Interviewer: The target is a DUF3368 domain-containing protein from Halobacteria.

Target sequence: MREWVFDATPLIYLATVDRLDVVASSPQPVTTERVYEEVVTDGLAAGHVDARRLERFAEASLHVESVAKTPLFERLQSMSALSDADVSVLIHAAETDGIAVMDERAGRSVADVEDIEVHGTAYLLLSCVERGELSADEATTLLDALLDAGWYCAPNLYAKLTTALARLDD

Starting binder: MLNGLTLEEIKERFDREFDRRFGDDPYADIEPVAAFADELAAEAKAVRKQAEAEGILTDETLEFEDEWEDLAFIYNIIKRVENR

Predicted starting complex, target first:
């Protein structure tokens, strides 16, 4: 069973809308120490209320993996605008033949060059529907909550995604 | 310009060809929809790779590729669920 390696952005938005259960229902949910530092450690230092929710969630439901600065790590770090946290997600996914869950556009381009499977939050929601962890109606409600929280979805994708979910709910 | 076309002209062609085949029909046969979305996603990736090779890659090109890859994934999920 493949690991699902979560980047900061999906974790932050799902925490904001109080749906970290979507992460927990994923087949082998993991993140990296650098992502944890960003969303928990730095978030707690800044007084961000969602950081405590993420801390408790990670302790209960999320494996936090250490990622070494290999030559590949250093190469990705030098060739892109990606943060060290984003690079750590890609490296761990490559090392484990896992799936990187990230919305950062530059990360998807880098992942293609290195043959790393990357998917965004839309994939995460639809995968839950396919596994029966969310109904199509619940996924639509969650999609709209994420948009209200500031998550970006291209208008054409949103239109087709909501039509697809309505079709499955039929 | 990518093979003499702007990104916007390529995006318009994708939308036109998809709409010509399937329109907005929510009950279109999912097999040909998923198959065509896979073709368009592969072409969007090729467009991004060409833009990168020519030194004209933009965030808009990356978003275009991401959009069609996500759409292809969506239609393949519908196909798998409906074939159960």
């Amino acid at each position: 069973m493949r690991e699902w390696v979560f980047d900061a952005t999906p974790l932050i938005y799902l925490a904001t809308v109080d749906r970290l259960d979507v992460v927990a229902s994923s087949p082998q949910p993991v993140t990296t120490e650098r992502v944890y530092e960003e969303v928990v450690t730095d978030g707690l230092a800044a007084g961000h209320v969602d950081a405590r929710r993420l801390e408790r969630f990670a302790e209960a439901s999320l494996h936090v993996e250490s990622v070494a600065k290999t030559p590949l790590f250093e190469r990705l770090q030098s060739m892109s605008a990606l943060s060290d946290a984003d690079v750590s997600v890609l490296i761990h996914a490559a090392e484990t033949d896992g799936i990187a869950v990230m919305d950062e556009r530059a990360g998807r381009s880098v992942a293609d060059v290195e043959d790393i499977e990357v998917h965004g939050t839309a994939y995460l929601l639809l995968s839950c529907v396919e596994r029966g962890e969310l109904s199509a109606d619940e996924a639509t409600t969650l999609l709209d909550a994420l948009l209200d929280a500031g998550w970006y979805c291209a208008p054409n994708l949103y239109a087709k995604l909501t039509t697809a979910l309505a079709r499955l709910d039929d | 310009m990518l093979n003499g076309l702007t990104l916007e002209e390529i995006k318009e062609r994708f939308d036109r060809e998809f709409d010509r085949r399937f329109g907005d029909d929510p009950y279109a046969d999912i097999e040909p929809v998923a198959a065509f979305a896979d073709e368009l996603a592969a072409e969007a990736k090729a467009v991004r790779k060409q833009a990168e090779a020519e030194g004209i890659l933009t965030d808009e090109t990356l978003e275009f590729e991401d959009e069609w890859e996500d759409l292809a994934f969506i239609y393949n999920i519908i196909k798998r669920v409906e074939n159960r």

Designer: All structures and binding effects discussed here are computed predictions, not measurements.

Interviewer: What do the binder mutations p.Tyr27Phe and p.Ile77Phe do?

Designer: Loop residue Tyr27 grazes target Arg167, and Ile77, on helix 3, rests against Leu126 and Glu130 (residues numbered above 100 are the target's). Predicted affinity decreases. Phe77 adds Val129 and Leu168, and Phe27 meets Thr163, Ala164 and Arg167. However, the loop's backbone hydrogen bonds to Arg167 disappear, which may outweigh those gains.

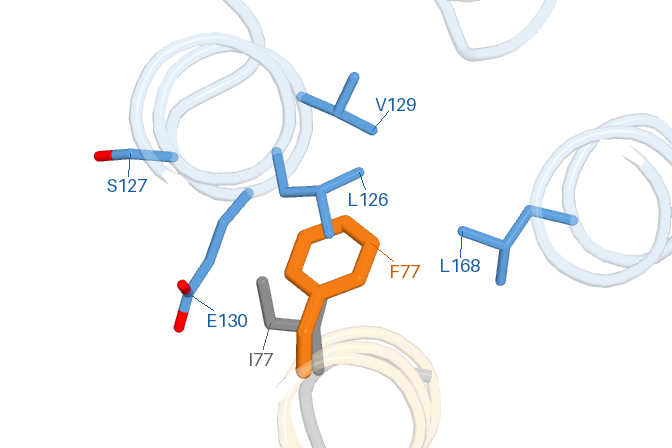
The p.Ile77Phe site near Leu126, Val129, Glu130 and Leu168, with the old side chain gray, the new one orange and target residues blue. These views use one predicted model apiece and draw its polar contacts as dashes; the text goes by what most predictions agree on, which may be fewer bonds.

Interviewer: And p.Phe18Tyr, p.Arg48Asn and p.Ile74Trp?

Designer: In the starting binder, Phe18 on helix 1 touches target Lys160, Arg48 on helix 2 salt-bridges Asp112, and Ile74 on helix 3 contacts Leu126 and Leu161. The modelled interaction gets much weaker, and no reliable pose emerges. Tryptophan may be too bulky, though its effect isn't isolated.

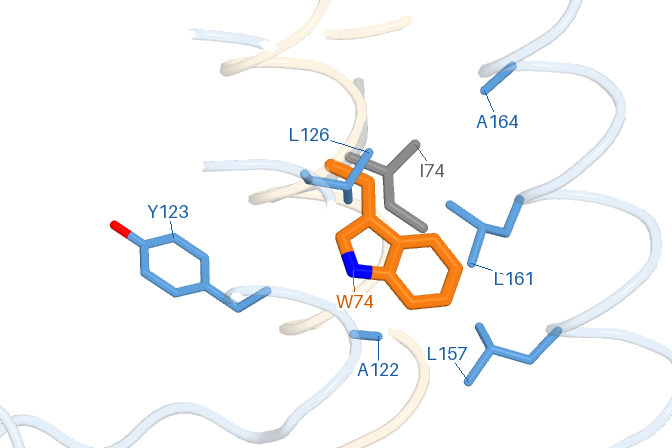
The p.Ile74Trp site with target Leu126, Leu157 and Leu161.

Interviewer: What about p.Lys45Tyr with p.Ile77Phe?

Designer: Lys45, on helix 2, salt-bridges target Asp112, while Ile77 meets Leu126 and Glu130. This mutant is inferior by the score. Phe77 again reaches further, but Tyr45 hardly contacts Asp112, and Pro26 and Ala28 lose their backbone bonds to Arg167. Those polar losses may be responsible.

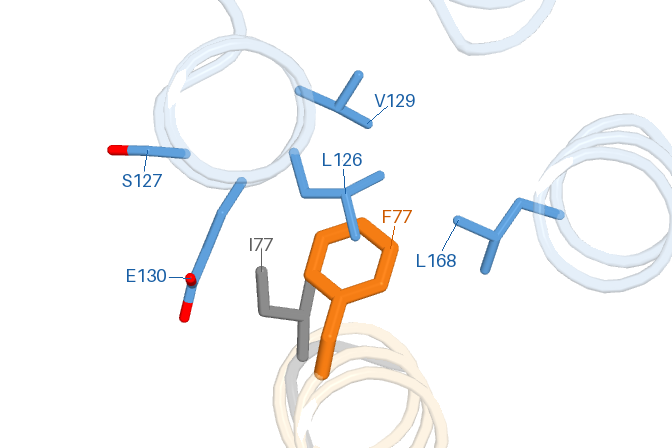
The p.Ile77Phe site beside target Leu126, Val129, Glu130 and Leu168.

Interviewer: How do p.Asp66Asn and p.Glu82Asn fare?

Designer: Both helix 3 acids pair with target arginines, Asp66 with Arg108 and Glu82 with Arg167. Predicted affinity decreases. Asn66 still touches Arg108 and Asn82 brushes Leu168, but neutral amides cannot form salt bridges, which probably explains the drop.

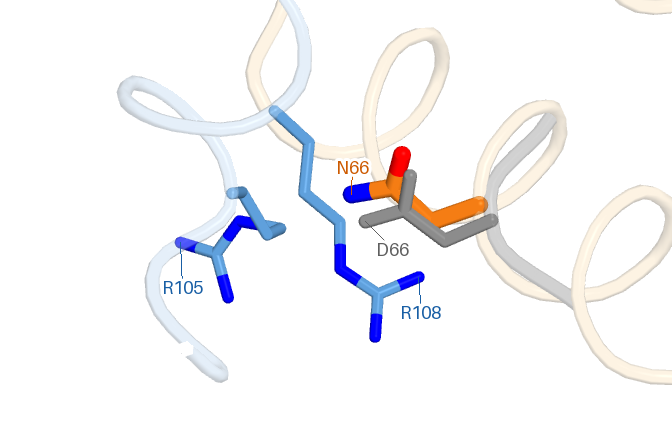
The p.Asp66Asn site with target Arg105 and Arg108.

Interviewer: What happens with p.Lys45Asn, p.Ile74Tyr and p.Ile78Asp?

Designer: Lys45 pairs with target Asp112, Ile74 touches Leu126 and Leu161, and Ile78 lies against Ala164, Arg167 and Leu168. Predicted affinity decreases sharply, and the binder cannot be placed with confidence. A larger polar ring and a charge plausibly suit this mostly hydrophobic patch poorly.

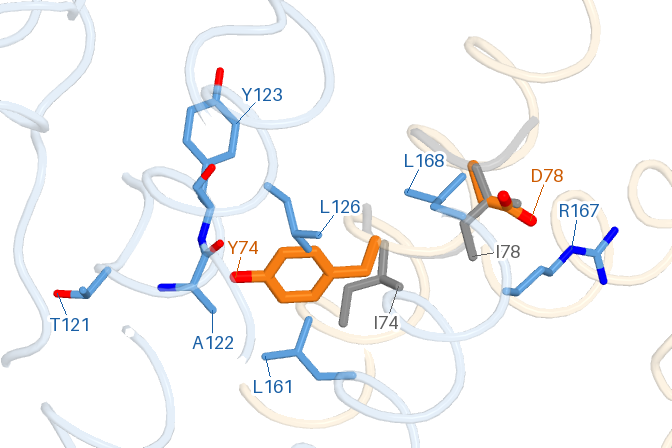
Mutations p.Ile74Tyr and p.Ile78Asp with target Leu126, Leu161, Arg167 and Leu168.

Interviewer: And p.Ile77Lys with p.Glu82Asp?

Designer: Ile77 contacts target Leu126 and Glu130, and Glu82 pairs with Arg167. The modelled interaction gets far weaker, even though Lys77 salt-bridges Glu130 and Asp82 still pairs with Arg167. These bridges apparently cannot repay position 77's lost packing on Leu126 and the loop's lost bonds to Arg167.

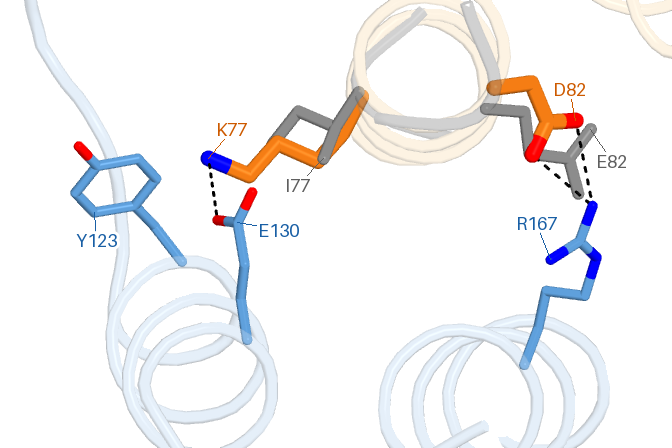
Mutations p.Ile77Lys and p.Glu82Asp with target Tyr123, Glu130 and Arg167.

Interviewer: What of p.Ile74His and p.Arg80Glu?

Designer: Ile74 sits against target Leu126 and Leu161, and Arg80 salt-bridges Glu130. By the score, this mutant is far inferior. With no trustworthy pose, I can only suggest that histidine is too polar among leucines, or that Glu80 repels Glu130.

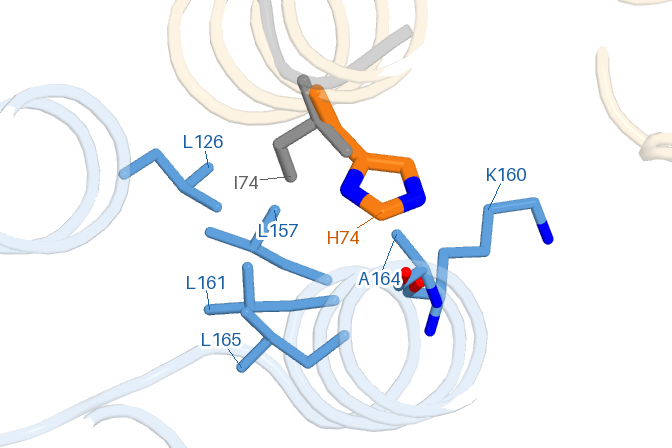
The p.Ile74His site among target Leu126, Leu157 and Leu161.

Interviewer: How about p.Leu71Ile with p.Ile77Phe?

Designer: Leu71, on helix 3, touches target Leu157 and Lys160, and Ile77 touches Leu126 and Glu130. Predicted affinity increases greatly, making this the current lead. Ile71 keeps the same partners, Phe77 adds Tyr123 and Leu168, and new salt bridges join Glu69 to Arg108 and Arg84 to Glu130. Phe77 also appears in two inferior mutants, so its value seems to depend on context. Perhaps isoleucine's different branching lets the helix settle with the ring against Tyr123.

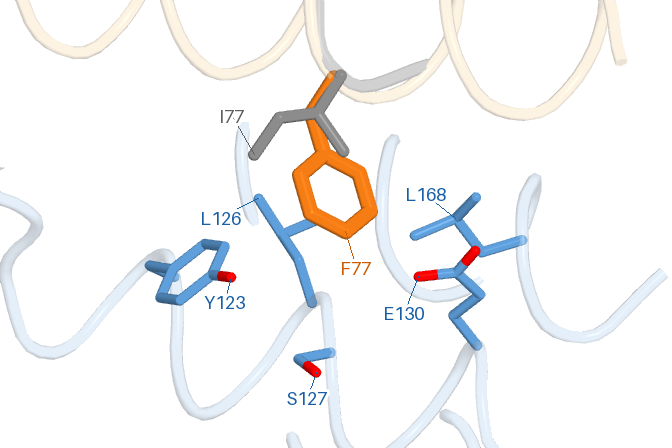
The p.Ile77Phe site with target Tyr123, Leu126, Glu130 and Leu168.

Interviewer: On that lead, what do p.Glu63Ala and p.Phe77Asn do?

Designer: Glu63, on helix 3, only skims target Arg105 and Tyr152, while Phe77 covers Tyr123, Leu126, Glu130 and Leu168. The modelled interaction gets weaker. Ala63 has no lasting contact, Asn77 scarcely reaches the ring's partners, and Asp66 and Glu69 lose their bridges to Arg108. A small amide is probably a poor substitute for a broad nonpolar surface.

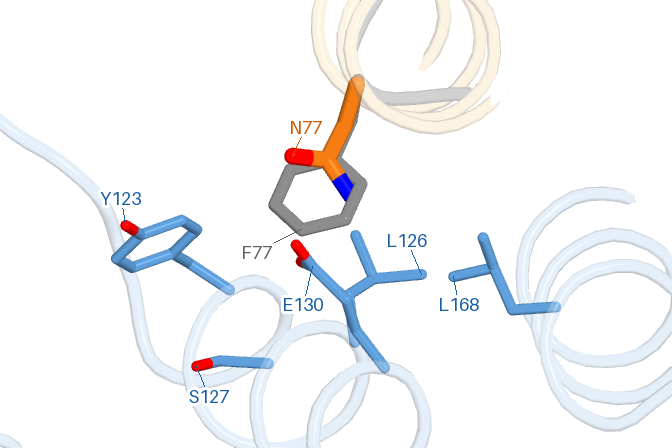
The p.Phe77Asn site with target Tyr123, Leu126, Glu130 and Leu168.

Interviewer: And p.Glu69Phe, p.Phe73Gln and p.Arg80Glu?

Designer: Along helix 3, Glu69 pairs with target Arg108, Phe73 touches His119, Tyr123 and Leu126, and Arg80 now has no stable partner. This mutant is superior by the score and becomes the current lead. Phe69 lies against Arg108, Gln73 hydrogen-bonds to His119, and Glu80 stays free. Ile74 also regains Leu126, and Phe77 adds Ser127. The hydrogen bond and closer packing may help, but no single mutation can take the credit.

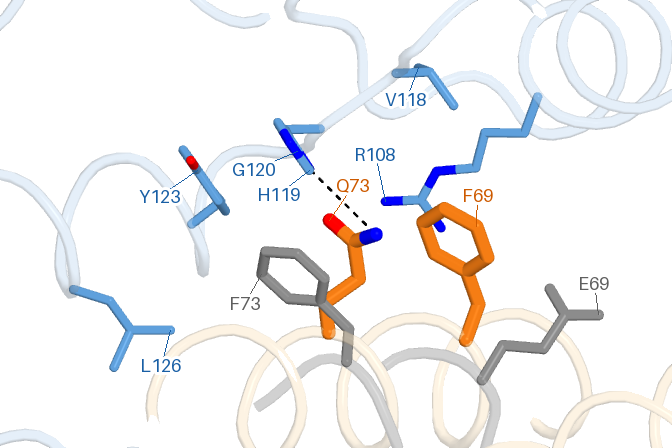
Mutations p.Phe73Gln and p.Glu69Phe with target Arg108, His119 and Tyr123.

Interviewer: What follows from p.Phe14Leu, p.Tyr27Phe and p.Val33Ser?

Designer: Tyr27 now rests on target Ala164 and Arg167, while Phe14 on helix 1 and Val33 on helix 2 have no persistent target contact. Predicted affinity decreases steeply. None of the new residues holds the target, and Tyr75 loses Lys160, although Asp15 and Phe22 gain contacts. Smaller residues at 14 and 33 might disturb the binder's own fold.

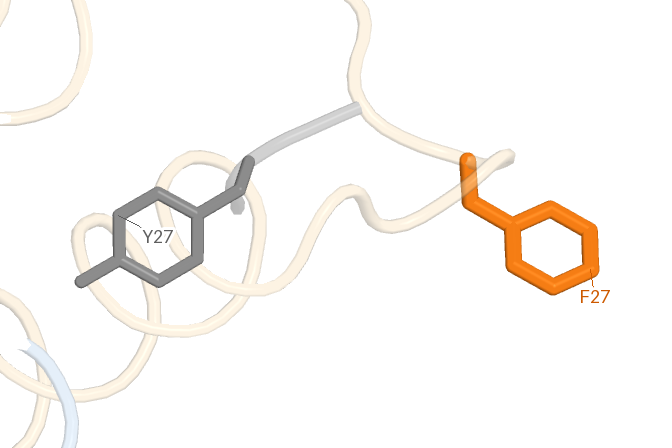
The binder's p.Tyr27Phe site, with no target residue near enough to draw.

Interviewer: What about p.Asp70Gln and p.Ile71Glu?

Designer: Both original residues touch target Leu157. Asp70 also salt-bridges Arg108, and Ile71 contacts Lys160. The modelled interaction gets weaker. Gln70 keeps its neighbours without the bridge, while Glu71 pairs with Lys160 but leaves Leu157. The new charge pair seems not to cover those losses.

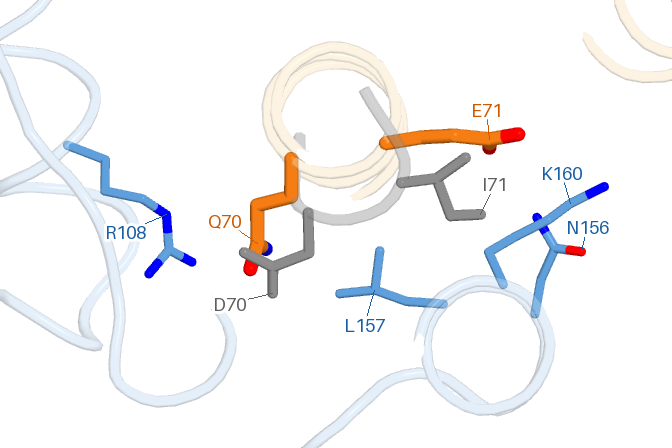
Mutations p.Ile71Glu and p.Asp70Gln with target Arg108, Leu157 and Lys160.

Interviewer: And p.Ile74Asn with p.Tyr75Phe?

Designer: Ile74 contacts target Leu126, Lys160 and Leu161, and Tyr75 leans on Lys160. The score ranks this mutant as inferior. Phe75 keeps its contact, whereas Asn74 retains only Leu126, so lost hydrophobic packing at 74 is the likelier cause.

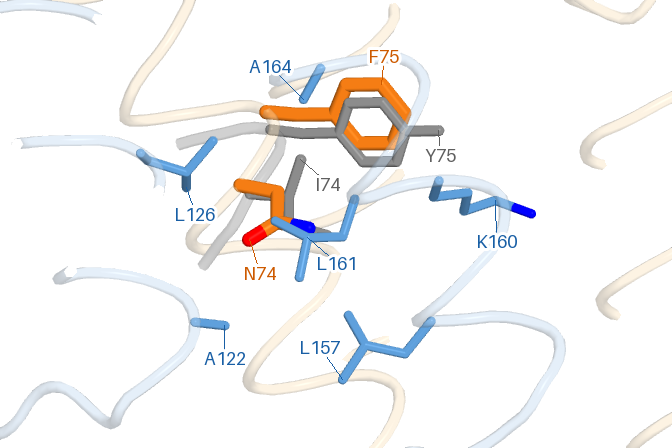
Mutations p.Ile74Asn and p.Tyr75Phe with target Leu126, Lys160 and Leu161.

Interviewer: How do p.Tyr27Phe and p.Phe69Glu compare?

Designer: Tyr27 touches target Ala164 and Arg167, and Phe69 touches Arg108. Predicted affinity is essentially unchanged, so the current lead stays. Phe27 adds Thr163 and a backbone hydrogen bond to Arg167. Glu69 salt-bridges Arg108 but approaches the negative Asp112, so attraction and repulsion may cancel.

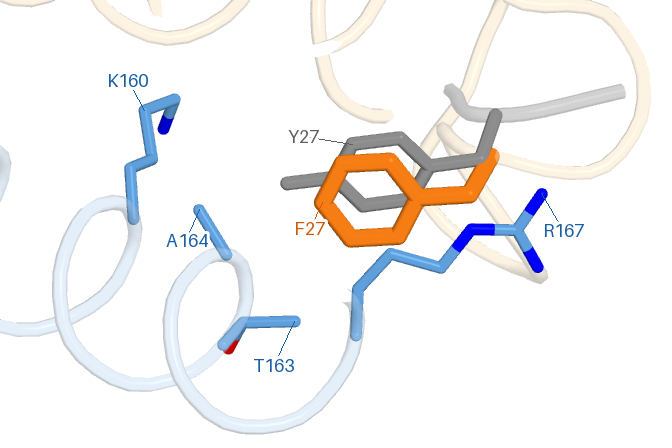
The p.Tyr27Phe site with target Thr163, Ala164 and Arg167.

Interviewer: What do p.Arg16Glu, p.Tyr27Phe and p.Asp66Ser give?

Designer: Arg16, on helix 1, has no regular target partner, Tyr27 meets Ala164 and Arg167, and Asp66 now salt-bridges Arg105. Predicted affinity decreases. Glu16 and Phe27 make no lasting contact, and Ser66 merely grazes Arg105 and Arg108. The missing bridge and the loosened loop could both contribute.

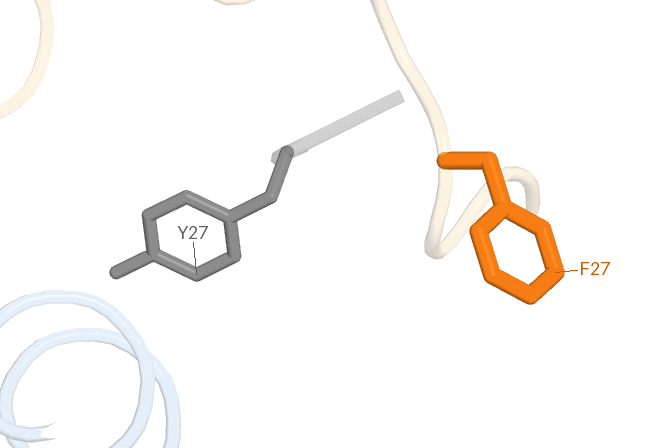
The p.Tyr27Phe site in the binder, with no target residue within drawing range.

Interviewer: And p.Leu62Gln, p.Gln73Asn and p.Glu82Tyr?

Designer: Leu62, on helix 3, touches target Arg105, Gln73 hydrogen-bonds to His119, and Glu82 pairs with Arg167. The modelled interaction is about as strong as before, and the current lead is kept. The shorter Asn73 hardly reaches His119 and Tyr82 disengages, but new hydrogen bonds from Gln62 to Arg105 and from Tyr27 to the Ala164 backbone may compensate.

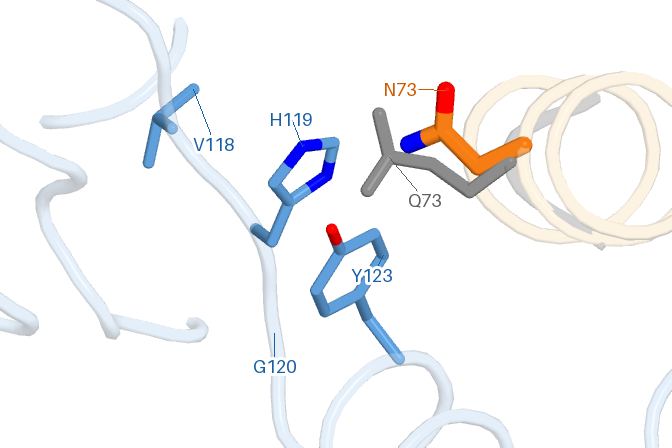
The p.Gln73Asn site with target His119 and Tyr123.

Interviewer: Which design is best overall?

Designer: The one carrying p.Glu69Phe, p.Leu71Ile, p.Phe73Gln, p.Ile77Phe and p.Arg80Glu. It is far superior to the start by the score, and its interface is confidently predicted.

Final binder: MLNGLTLEEIKERFDREFDRRFGDDPYADIEPVAAFADELAAEAKAVRKQAEAEGILTDETLEFEDEWFDIAQIYNFIKEVENR

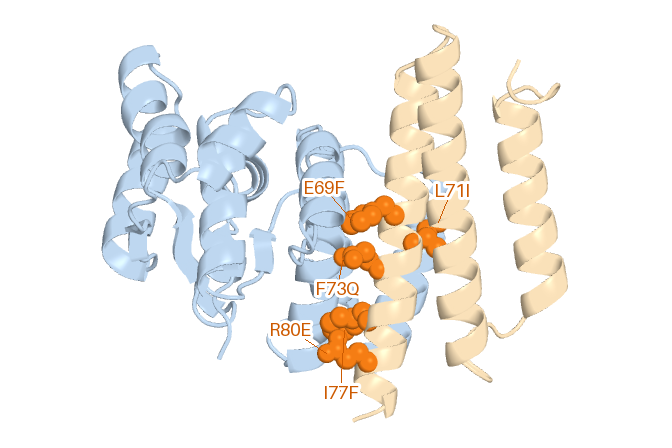
The whole complex, with the target pale blue, the binder pale orange and side chains that differ from the start as orange spheres.

Interviewer: So what does this target want from a binder?

Designer: The predictions favor a hydrophobic face on helix 3, with Ile71, Ile74, Phe77, Ile78 and Val81 covering target Tyr123, Leu126, Leu157, Leu161 and Leu168. Around it, they favor acids at binder positions 66 and 70 for Arg105 and Arg108, Lys45 for Asp112, and a loop that stays against Arg167. Positions 69, 73 and 82 look more forgiving: phenylalanine or glutamate can face Arg108, and the bonds from Gln73 and Glu82 appear dispensable when others form.

They disfavor replacing Ile74, putting polar or charged residues at 71, 77 or 78, neutralizing Asp66 or Asp70, and possibly shrinking Phe14 or Val33. These preferences are inferred from combined mutations, but the mutants that trade hydrophobic packing at 71 or 77 for a salt bridge both lose predicted affinity.